# Minibinder substitutions against a Bacteroidota CBS domain-containing protein

The target is a CBS domain-containing protein from Bacteroidota: MNFTPRKAEDESKTAKLIKYESVTKYMAKDLITFRPEQDIYEAIDLMLKHKISGAPVLDNNGKLIGLLSEKDCLRVMISSAYHNEPVGIRCVADYMTVNVATITPDKDVLDVANMFLSSNYRRFPVVENGKLLGQVSRRDILRAAKDLKASTW

The starting minibinder is: QLYEKMIKSLIARISKYEDTPEGYARIRAVVYAAMKRNPELSLEATIEMLEEKGPGNKNAEKAVEILKELAEEEKAQQ

Here is the predicted structure of the unmutated complex.
């Protein structure tokens, strides 16, 4: 039975050997975001135009309430084909992912790398008190890791 | 008439969500979006119609609670 995945002793020793930068130094801050009431076809057009695979959805107060991904957008196509949806409102809110996994700004690059390795998420919004500060991707973490290697060499 | 169609559409859009934290979050998002897309709808009148047309519909009851929260939020911002 392997119920002890990590020992505190191992964590302490590893963590003290290398100091890792805050996620906030590598996160993207100038993000395309959507509103929940925004037309879903407008959102799809913007994602294609800007070549983005996902974007945060914010309310009027900047609170993160969801994430709209390419996968979510594909459901629009399927829904349209099979359900004869009413003419009218097709909002981002109807299709977005809710209860988005987020991280806080006190996380360092190693923390976030471990979170990517233990999940299927492509990005983590960085959130403090419900408000979006930025978004970190696996590529951002790889850039941080490369910078650390360069500085120790 | 148009107003009643909007309320029936809202009920239909939210009725499919399950009684889970995710389902509640989806209902909240859809209700919020509907009110923002239809600024002519009074929050109070919308609540009244949902209570009239949705007895026994748990998702309509959740929508009423959400609308009450939104109404309190709006007052606090003024």
């Amino acid at each position: 039975m392997n119920f002890t995945p990590r020992k505190a002793e191992d964590e302490s020793k590893t963590a003290k050997l290398i100091k890792y930068e805050s996620v906030t130094k590598y996160m993207a801050k100038d993000l395309i975001t959507f509103r929940p009431e925004q037309d879903i076809y407008e959102a799809i057009d913007l994602m294609l135009k800007h070549k983005i695979s996902g974007a945060p959805v914010l309310d009027n107060n900047g609170k993160l309430i969801g994430l709209l991904s390419e996968k979510d957008c594909l459901r629009v196509m399927i829904s349209s084909a099979y359900h004869n949806e009413p003419v009218g409102i097709r909002c981002v809110a109807d299709y977005m992912t809710v209860n988005v996994a987020t991280i806080t700004p006190d996380k360092d690059v190693l923390d976030v790398a471990n979170m990517f390795l233990s999940s299927n998420y492509r990005r983590f919004p960085v959130v403090e008190n419900g408000k979006l500060l930025g978004q970190v991707s696996r590529r951002d973490i790889l850039r941080a890791a490369k910078d650390l290697k360069a500085s120790t060499w | 008439q148009l107003y009643e169609k909007m309320i029936k559409s809202l009920i239909a859009r939210i009725s499919k969500y399950e009684d889970t934290p995710e389902g509640y979050a989806r209902i909240r998002a859809v209700v919020y979006a509907a009110m923002k897309r239809n600024p002519e709808l009074s929050l109070e009148a919308t609540i009244e119609m949902l209570e009239e047309k949705g007895p026994g519909n748990k998702n309509a009851e959740k929508a009423v609670e959400i609308l009450k929260e939104l109404a309190e939020e709006e007052k606090a911002q003024q």

All structures and binding outcomes here are computed predictions, not measurements.

## The middle of binder helix 2

The first mutant is Val30Ile, where the binder's valine rests against target Asp94. The predicted outcome is a gain in binding, making this the running best. Isoleucine also reaches target Ala93, and binder Arg26 gains a hydrogen bond to that residue's backbone. The extra methyl group probably fills a small gap.

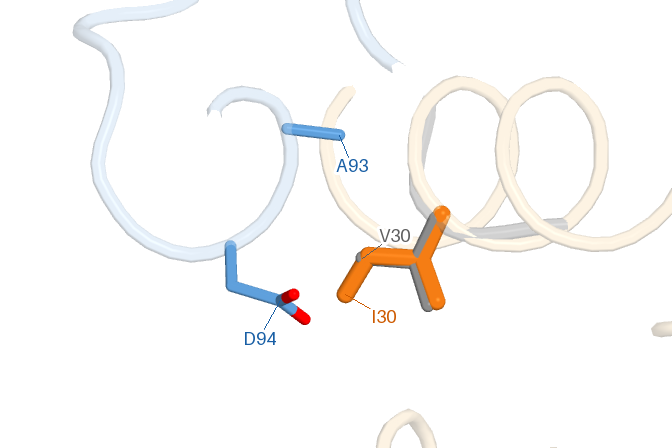
Val30Ile beside target Ala93 and Asp94, with the old side chain gray, the new one orange and target residues blue. Dashes in these pictures mark polar contacts in a single prediction; some don't hold up in repeat predictions, and the text doesn't count them.

Next is Ala29Trp + Lys36Val + Glu48Lys. Ala29 grazes target Pro36, Ala93 and Met96, Lys36 lies against target Glu37, and Glu48 has no lasting contact. This mutant is predicted to perform far worse than the running best. It cannot be placed reliably on the target, and no one substitution can yet be blamed.

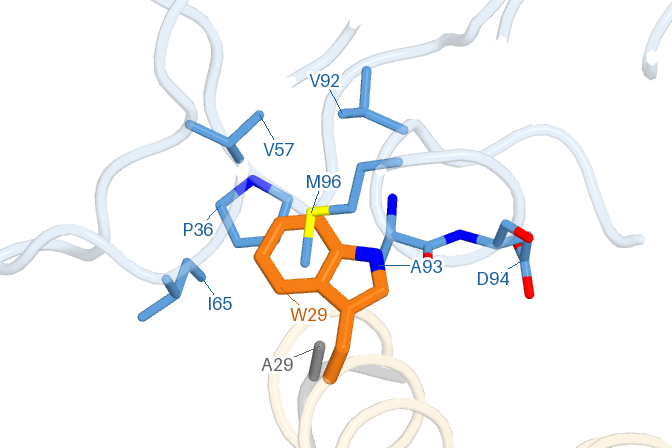
Ala29Trp overlaid on the earlier pose, near target Pro36, Ile65 and Met96.

Ala29Trp alone replaces that same lightly touching alanine. The binding outlook is likely negative. The indole reaches target Asp59, Ile65 and Met96, and binder Glu22 meets target Val98, but Arg26 loses its hydrogen bond to target Ala93. The larger ring may disturb its neighbor's fit.

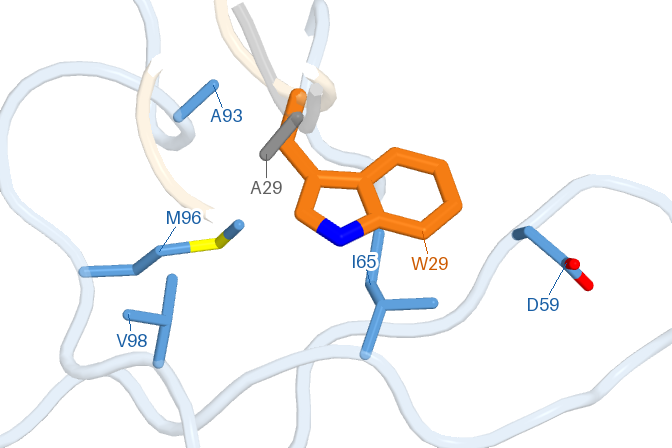
Ala29Trp among target Asp59, Ile65 and Met96.

Arg26Lys + Ala29Trp + Asn57Met also changes an arginine bonded to the target backbone at Ala93 and Met96, and a loop asparagine with no steady contact. Scoring suggests better binding, so all three substitutions join the running best. Lys26 hydrogen-bonds to the backbone of target Ala93, Asp94 and Met96, Trp29 covers target Pro36, Asp59, Ile65 and Met96, and Met57 makes no steady contact. Lysine's compact amine may suit these carbonyls better than arginine does when tryptophan is nearby, though neither Lys26 nor Met57 is tested alone.

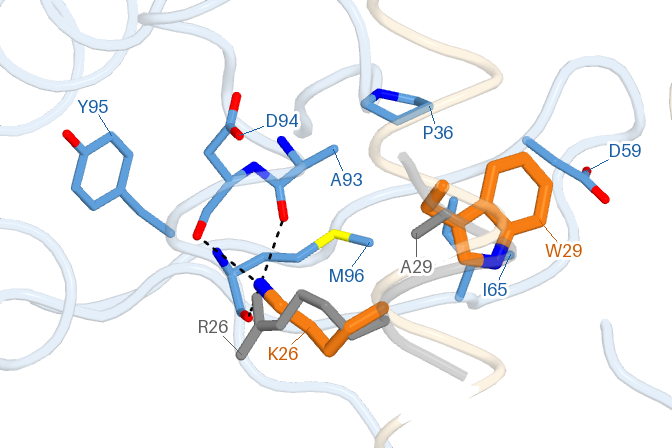
Arg26Lys and Ala29Trp with target Pro36, Ile65, Ala93, Asp94 and Met96.

## The flanks of helix 2

In Leu2His + Ala25Asn + Tyr32Lys, Leu2 has no stable contact and Ala25 touches target Val98. Tyr32 sits on target Pro36 and hydrogen-bonds to target Arg35 and Asn60. The predicted result is a large loss of binding. Lys32 keeps none of those contacts, which probably outweighs new bonds from Asn25 to target Asn99 and from binder Lys36 to target Glu37 and Asn60.

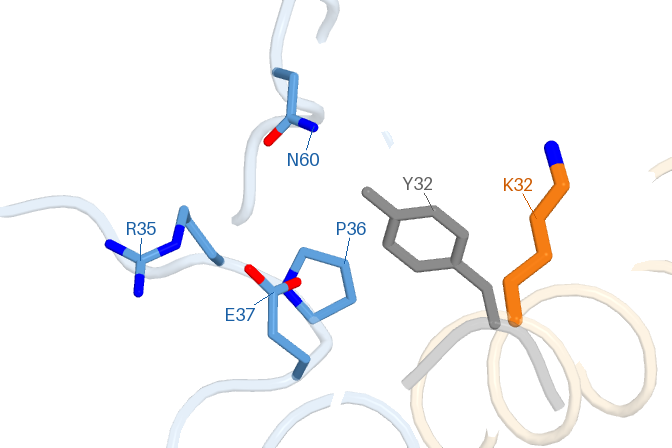
Tyr32Lys near target Arg35, Pro36 and Asn60.

Met6Phe + Tyr32Glu replaces the same tyrosine, plus a methionine that only brushes target Val87. The mutant is expected to fall far below the running best, and no dependable complex emerges. Glutamate could in principle pair with target Arg35, but it lacks a ring to cover Pro36. The effect of Phe6 cannot be separated out.

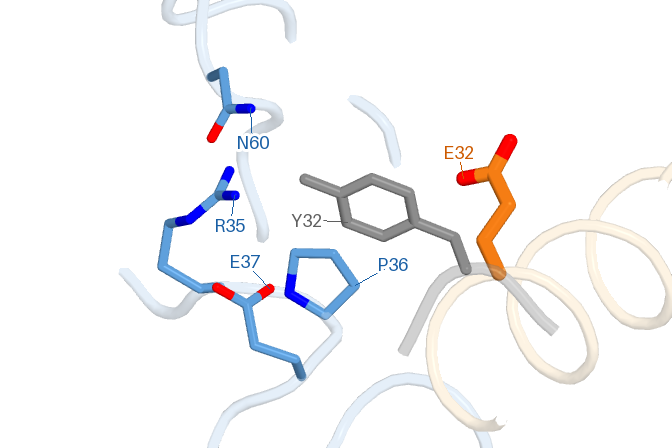
Tyr32Glu overlaid on the earlier pose, near target Arg35, Pro36 and Asn60.

Glu22Phe + Lys26Ile changes a glutamate touching target Val98 and Asn99, along with the lysine bonded to the target's backbone. The binding outlook is likely very negative, with no trustworthy pose. Isoleucine's side chain cannot donate hydrogen bonds to those carbonyls, a plausible cause, although Phe22 may contribute.

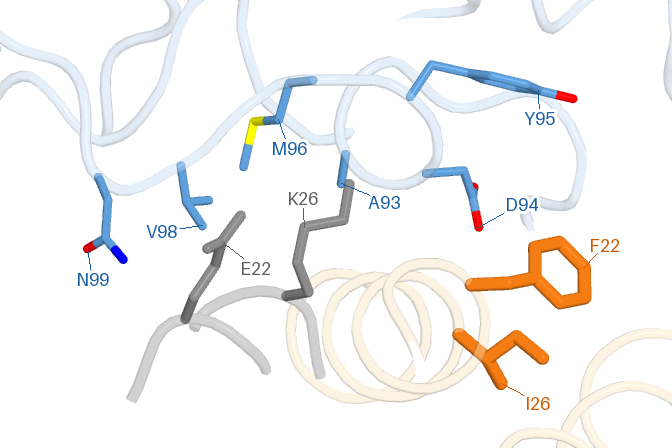
Lys26Ile and Glu22Phe overlaid on the earlier pose, near target Ala93, Asp94, Met96, Val98 and Asn99.

## Helix 1 and the helix 2 face

Met6Tyr + Arg13Lys alters the methionine near target Val87 and an arginine that touches target Ile89 and forms a salt bridge with target Asp94. Scoring points to poorer binding. Yet Tyr6 reaches Ile89, while Lys13 keeps the salt bridge and adds a hydrogen bond to the Ile89 backbone. The contacts do not explain the drop.

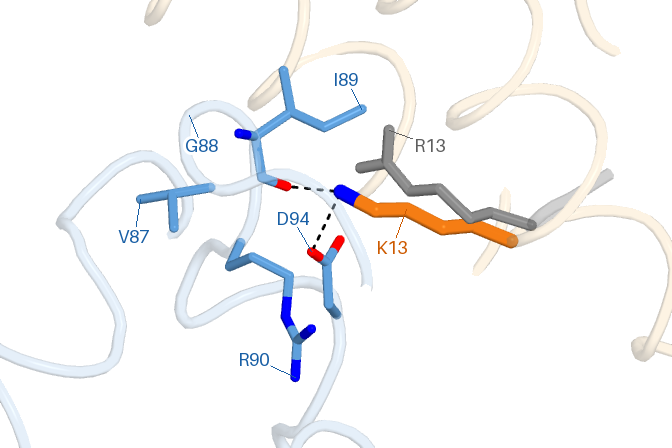
Arg13Lys near target Ile89 and Asp94.

Lys26Arg + Trp29Ala + Ile30Val restores the starting residues at positions that meet target Ala93, Asp94, Met96 and the Ile65 patch, leaving Met57 in place. The computed outcome is a large loss of binding. Arg26 retains only its backbone bond to target Met96, Ala29 scarcely reaches the surface, and Val30 loses target Ala93. This suggests that the trio as a group accounts for much of the progress so far.

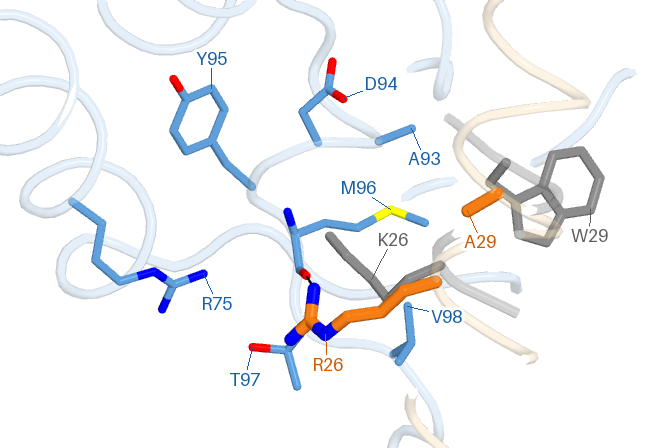
Lys26Arg and Trp29Ala near target Ala93, Asp94, Met96 and Val98.

Arg13Leu + Tyr32Leu + Arg37Asn replaces the partner of target Asp94, the ring over target Pro36, and an arginine that touches target Cys91 and bonds to the backbone of target Glu37. The mutant is predicted to do far worse than the running best, with no settled placement. Losing both positive charges and the tyrosine probably strips away too much anchoring, but their shares are unknown.

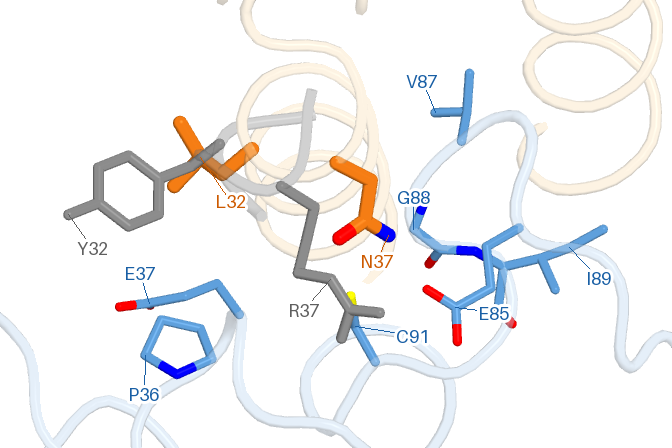
Arg37Asn and Tyr32Leu overlaid on the earlier pose, near target Pro36, Glu37 and Cys91.

Leu2Glu + Ala25Glu changes a leucine with no steady contact and the alanine against target Val98. The binding outlook is likely positive, and both substitutions enter the running best. Glu25 still touches Val98, Glu2 finds no partner, and binder Glu22 loses target Asn99. No new contact accounts for the gain, which could reflect overall charge or helix stability.

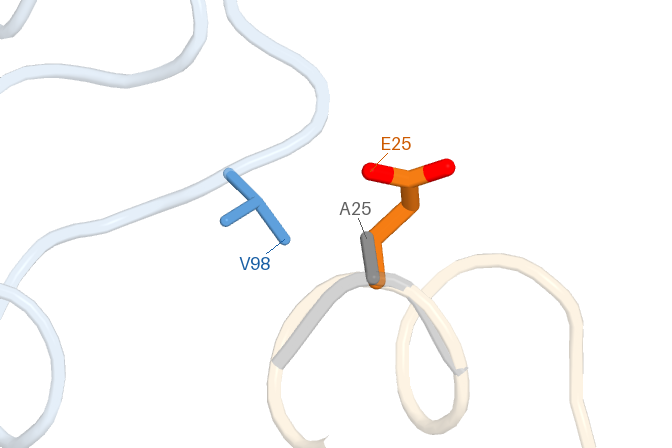
Ala25Glu beside target Val98.

## The loop after helix 1 and the end of helix 2

Met6Phe + Lys16Glu changes two binder residues that have no persistent target contact in this design. Scoring suggests weaker binding. Glu16 forms a salt bridge with target Arg90, binder Tyr17 bonds to the backbone of target Asp94, and Phe6 finds no partner. These contacts offer no reason for the loss.

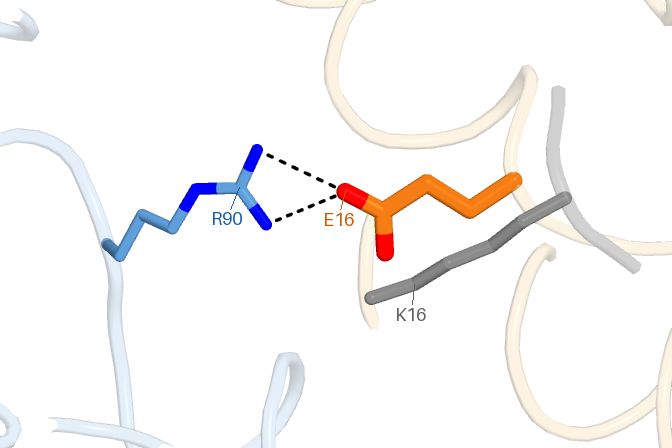
Lys16Glu beside target Arg90.

In Lys36Val + Leu43Ile + Gln77Lys, only the original Lys36 steadily touches the target, at Glu37. A large loss of binding is predicted, and the binder has no reliable position. Val36 is a suspect, since the earlier mutant carrying it behaved the same way.

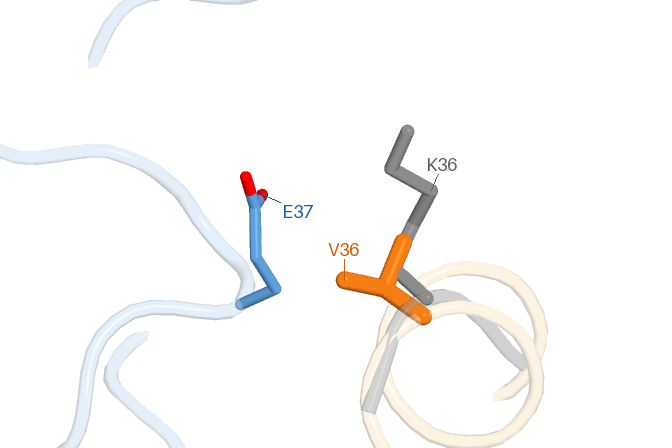
Lys36Val overlaid on the earlier pose, beside target Glu37.

Lys16Glu alone reverses the charge of the loop lysine, which has no regular partner. It is modelled as far worse than the running best. The salt bridge to target Arg90 forms again, so an attractive pair evidently need not help. The contacts leave the penalty unexplained, though extra negative charge near target Asp94 is one possibility.

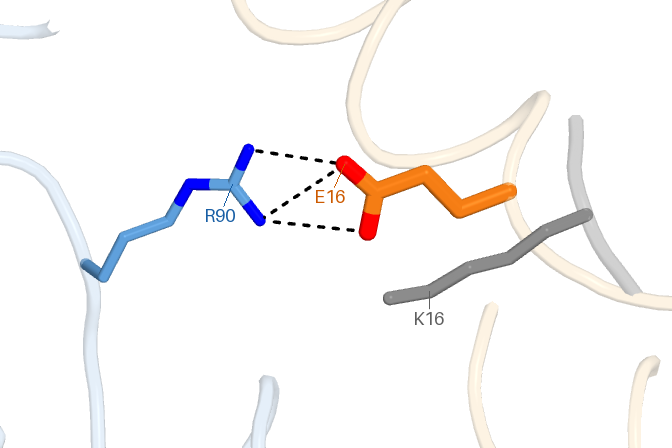
Lys16Glu with target Arg90.

Lys36Val alone isolates the lysine lying against target Glu37. The binding outlook is likely very negative, with no credible pose, so this substitution is enough to do the damage. Valine is short, uncharged and a poor helix former, and any of these traits could matter beside an acidic target residue.

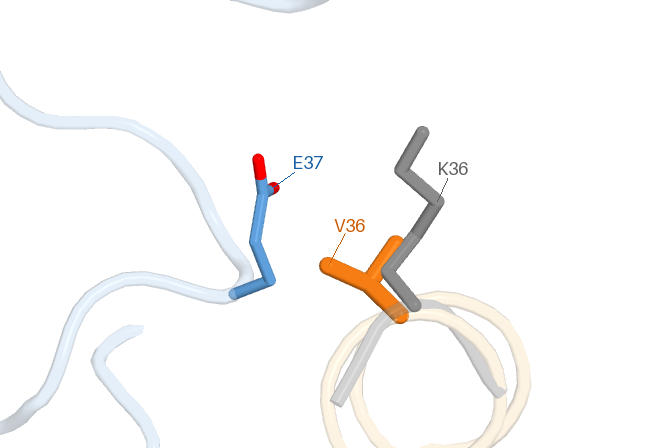
Lys36Val overlaid on the earlier pose, next to target Glu37.

Tyr3Met + Lys16Glu + Lys36Val changes both lysines and a tyrosine with no steady target contact. Scoring indicates much poorer binding. Here a pose survives, with Val36 touching target Glu37, Glu16 paired with target Arg90, and Met3 making no lasting contact. Simply touching Glu37 appears insufficient, although Glu16 may also be responsible.

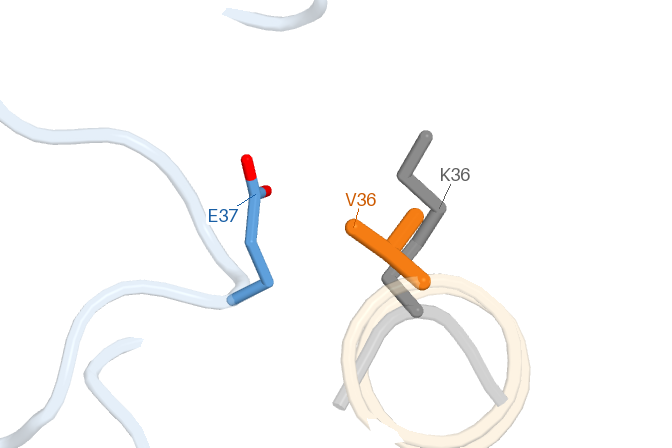
Lys36Val with target Glu37.

Lys16Glu + Lys36Val replaces just the free loop lysine and the one against target Glu37. The predicted outcome is a large loss of binding, with no dependable complex. This fits the results for each substitution alone.

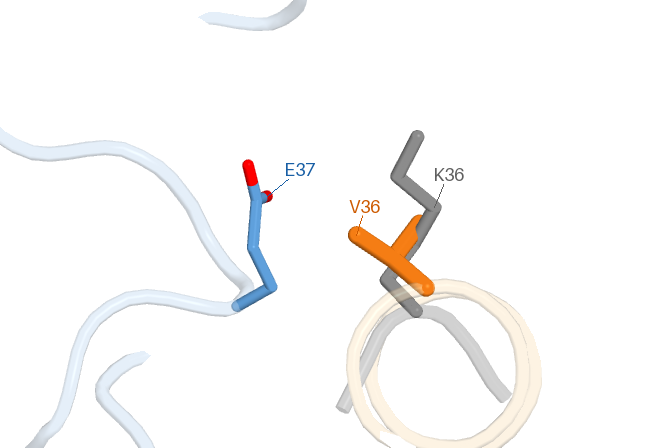
Lys36Val near target Glu37.

## The whole interface

The best design overall carries Leu2Glu + Ala25Glu + Arg26Lys + Ala29Trp + Val30Ile + Asn57Met. Its interface is confidently modelled, and it is predicted to bind far better than the start.

Its sequence is: QEYEKMIKSLIARISKYEDTPEGYEKIRWIVYAAMKRNPELSLEATIEMLEEKGPGMKNAEKAVEILKELAEEEKAQQ

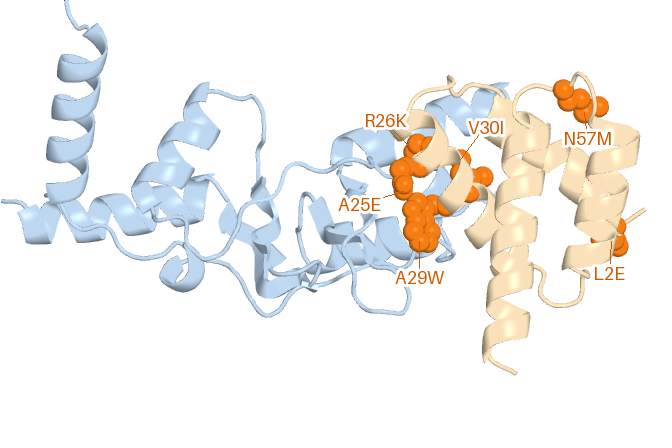
The final complex, with the target pale blue, the binder pale orange and side chains that differ from the start as orange spheres.

The predictions favor an interface carried by binder helix 2. At its center, they favor Ile30 against target Ala93 and Asp94, and Lys26 donating hydrogen bonds to the target backbone at Ala93, Asp94 and Met96. Trp29 supplies a large ring over target Pro36, Ile65 and Met96, but is favorable only in designs that also carry Lys26 and Met57.

Around that center, they favor Tyr32 over target Pro36 and bonded to target Arg35, with Glu25 accommodated beside target Val98. Long, positive side chains face the target's acids: binder Arg13 at Asp94, Lys36 at Glu37, and Arg37 at Glu37 and Asp39.

The clearest things to avoid are valine at binder position 36 and glutamate at 16. Replacing Tyr32, Arg13 or Arg37, or making position 26 hydrophobic, also looks unfavorable, though those changes appear only in combinations. An added salt bridge or a larger contact patch does not by itself ensure better predicted binding.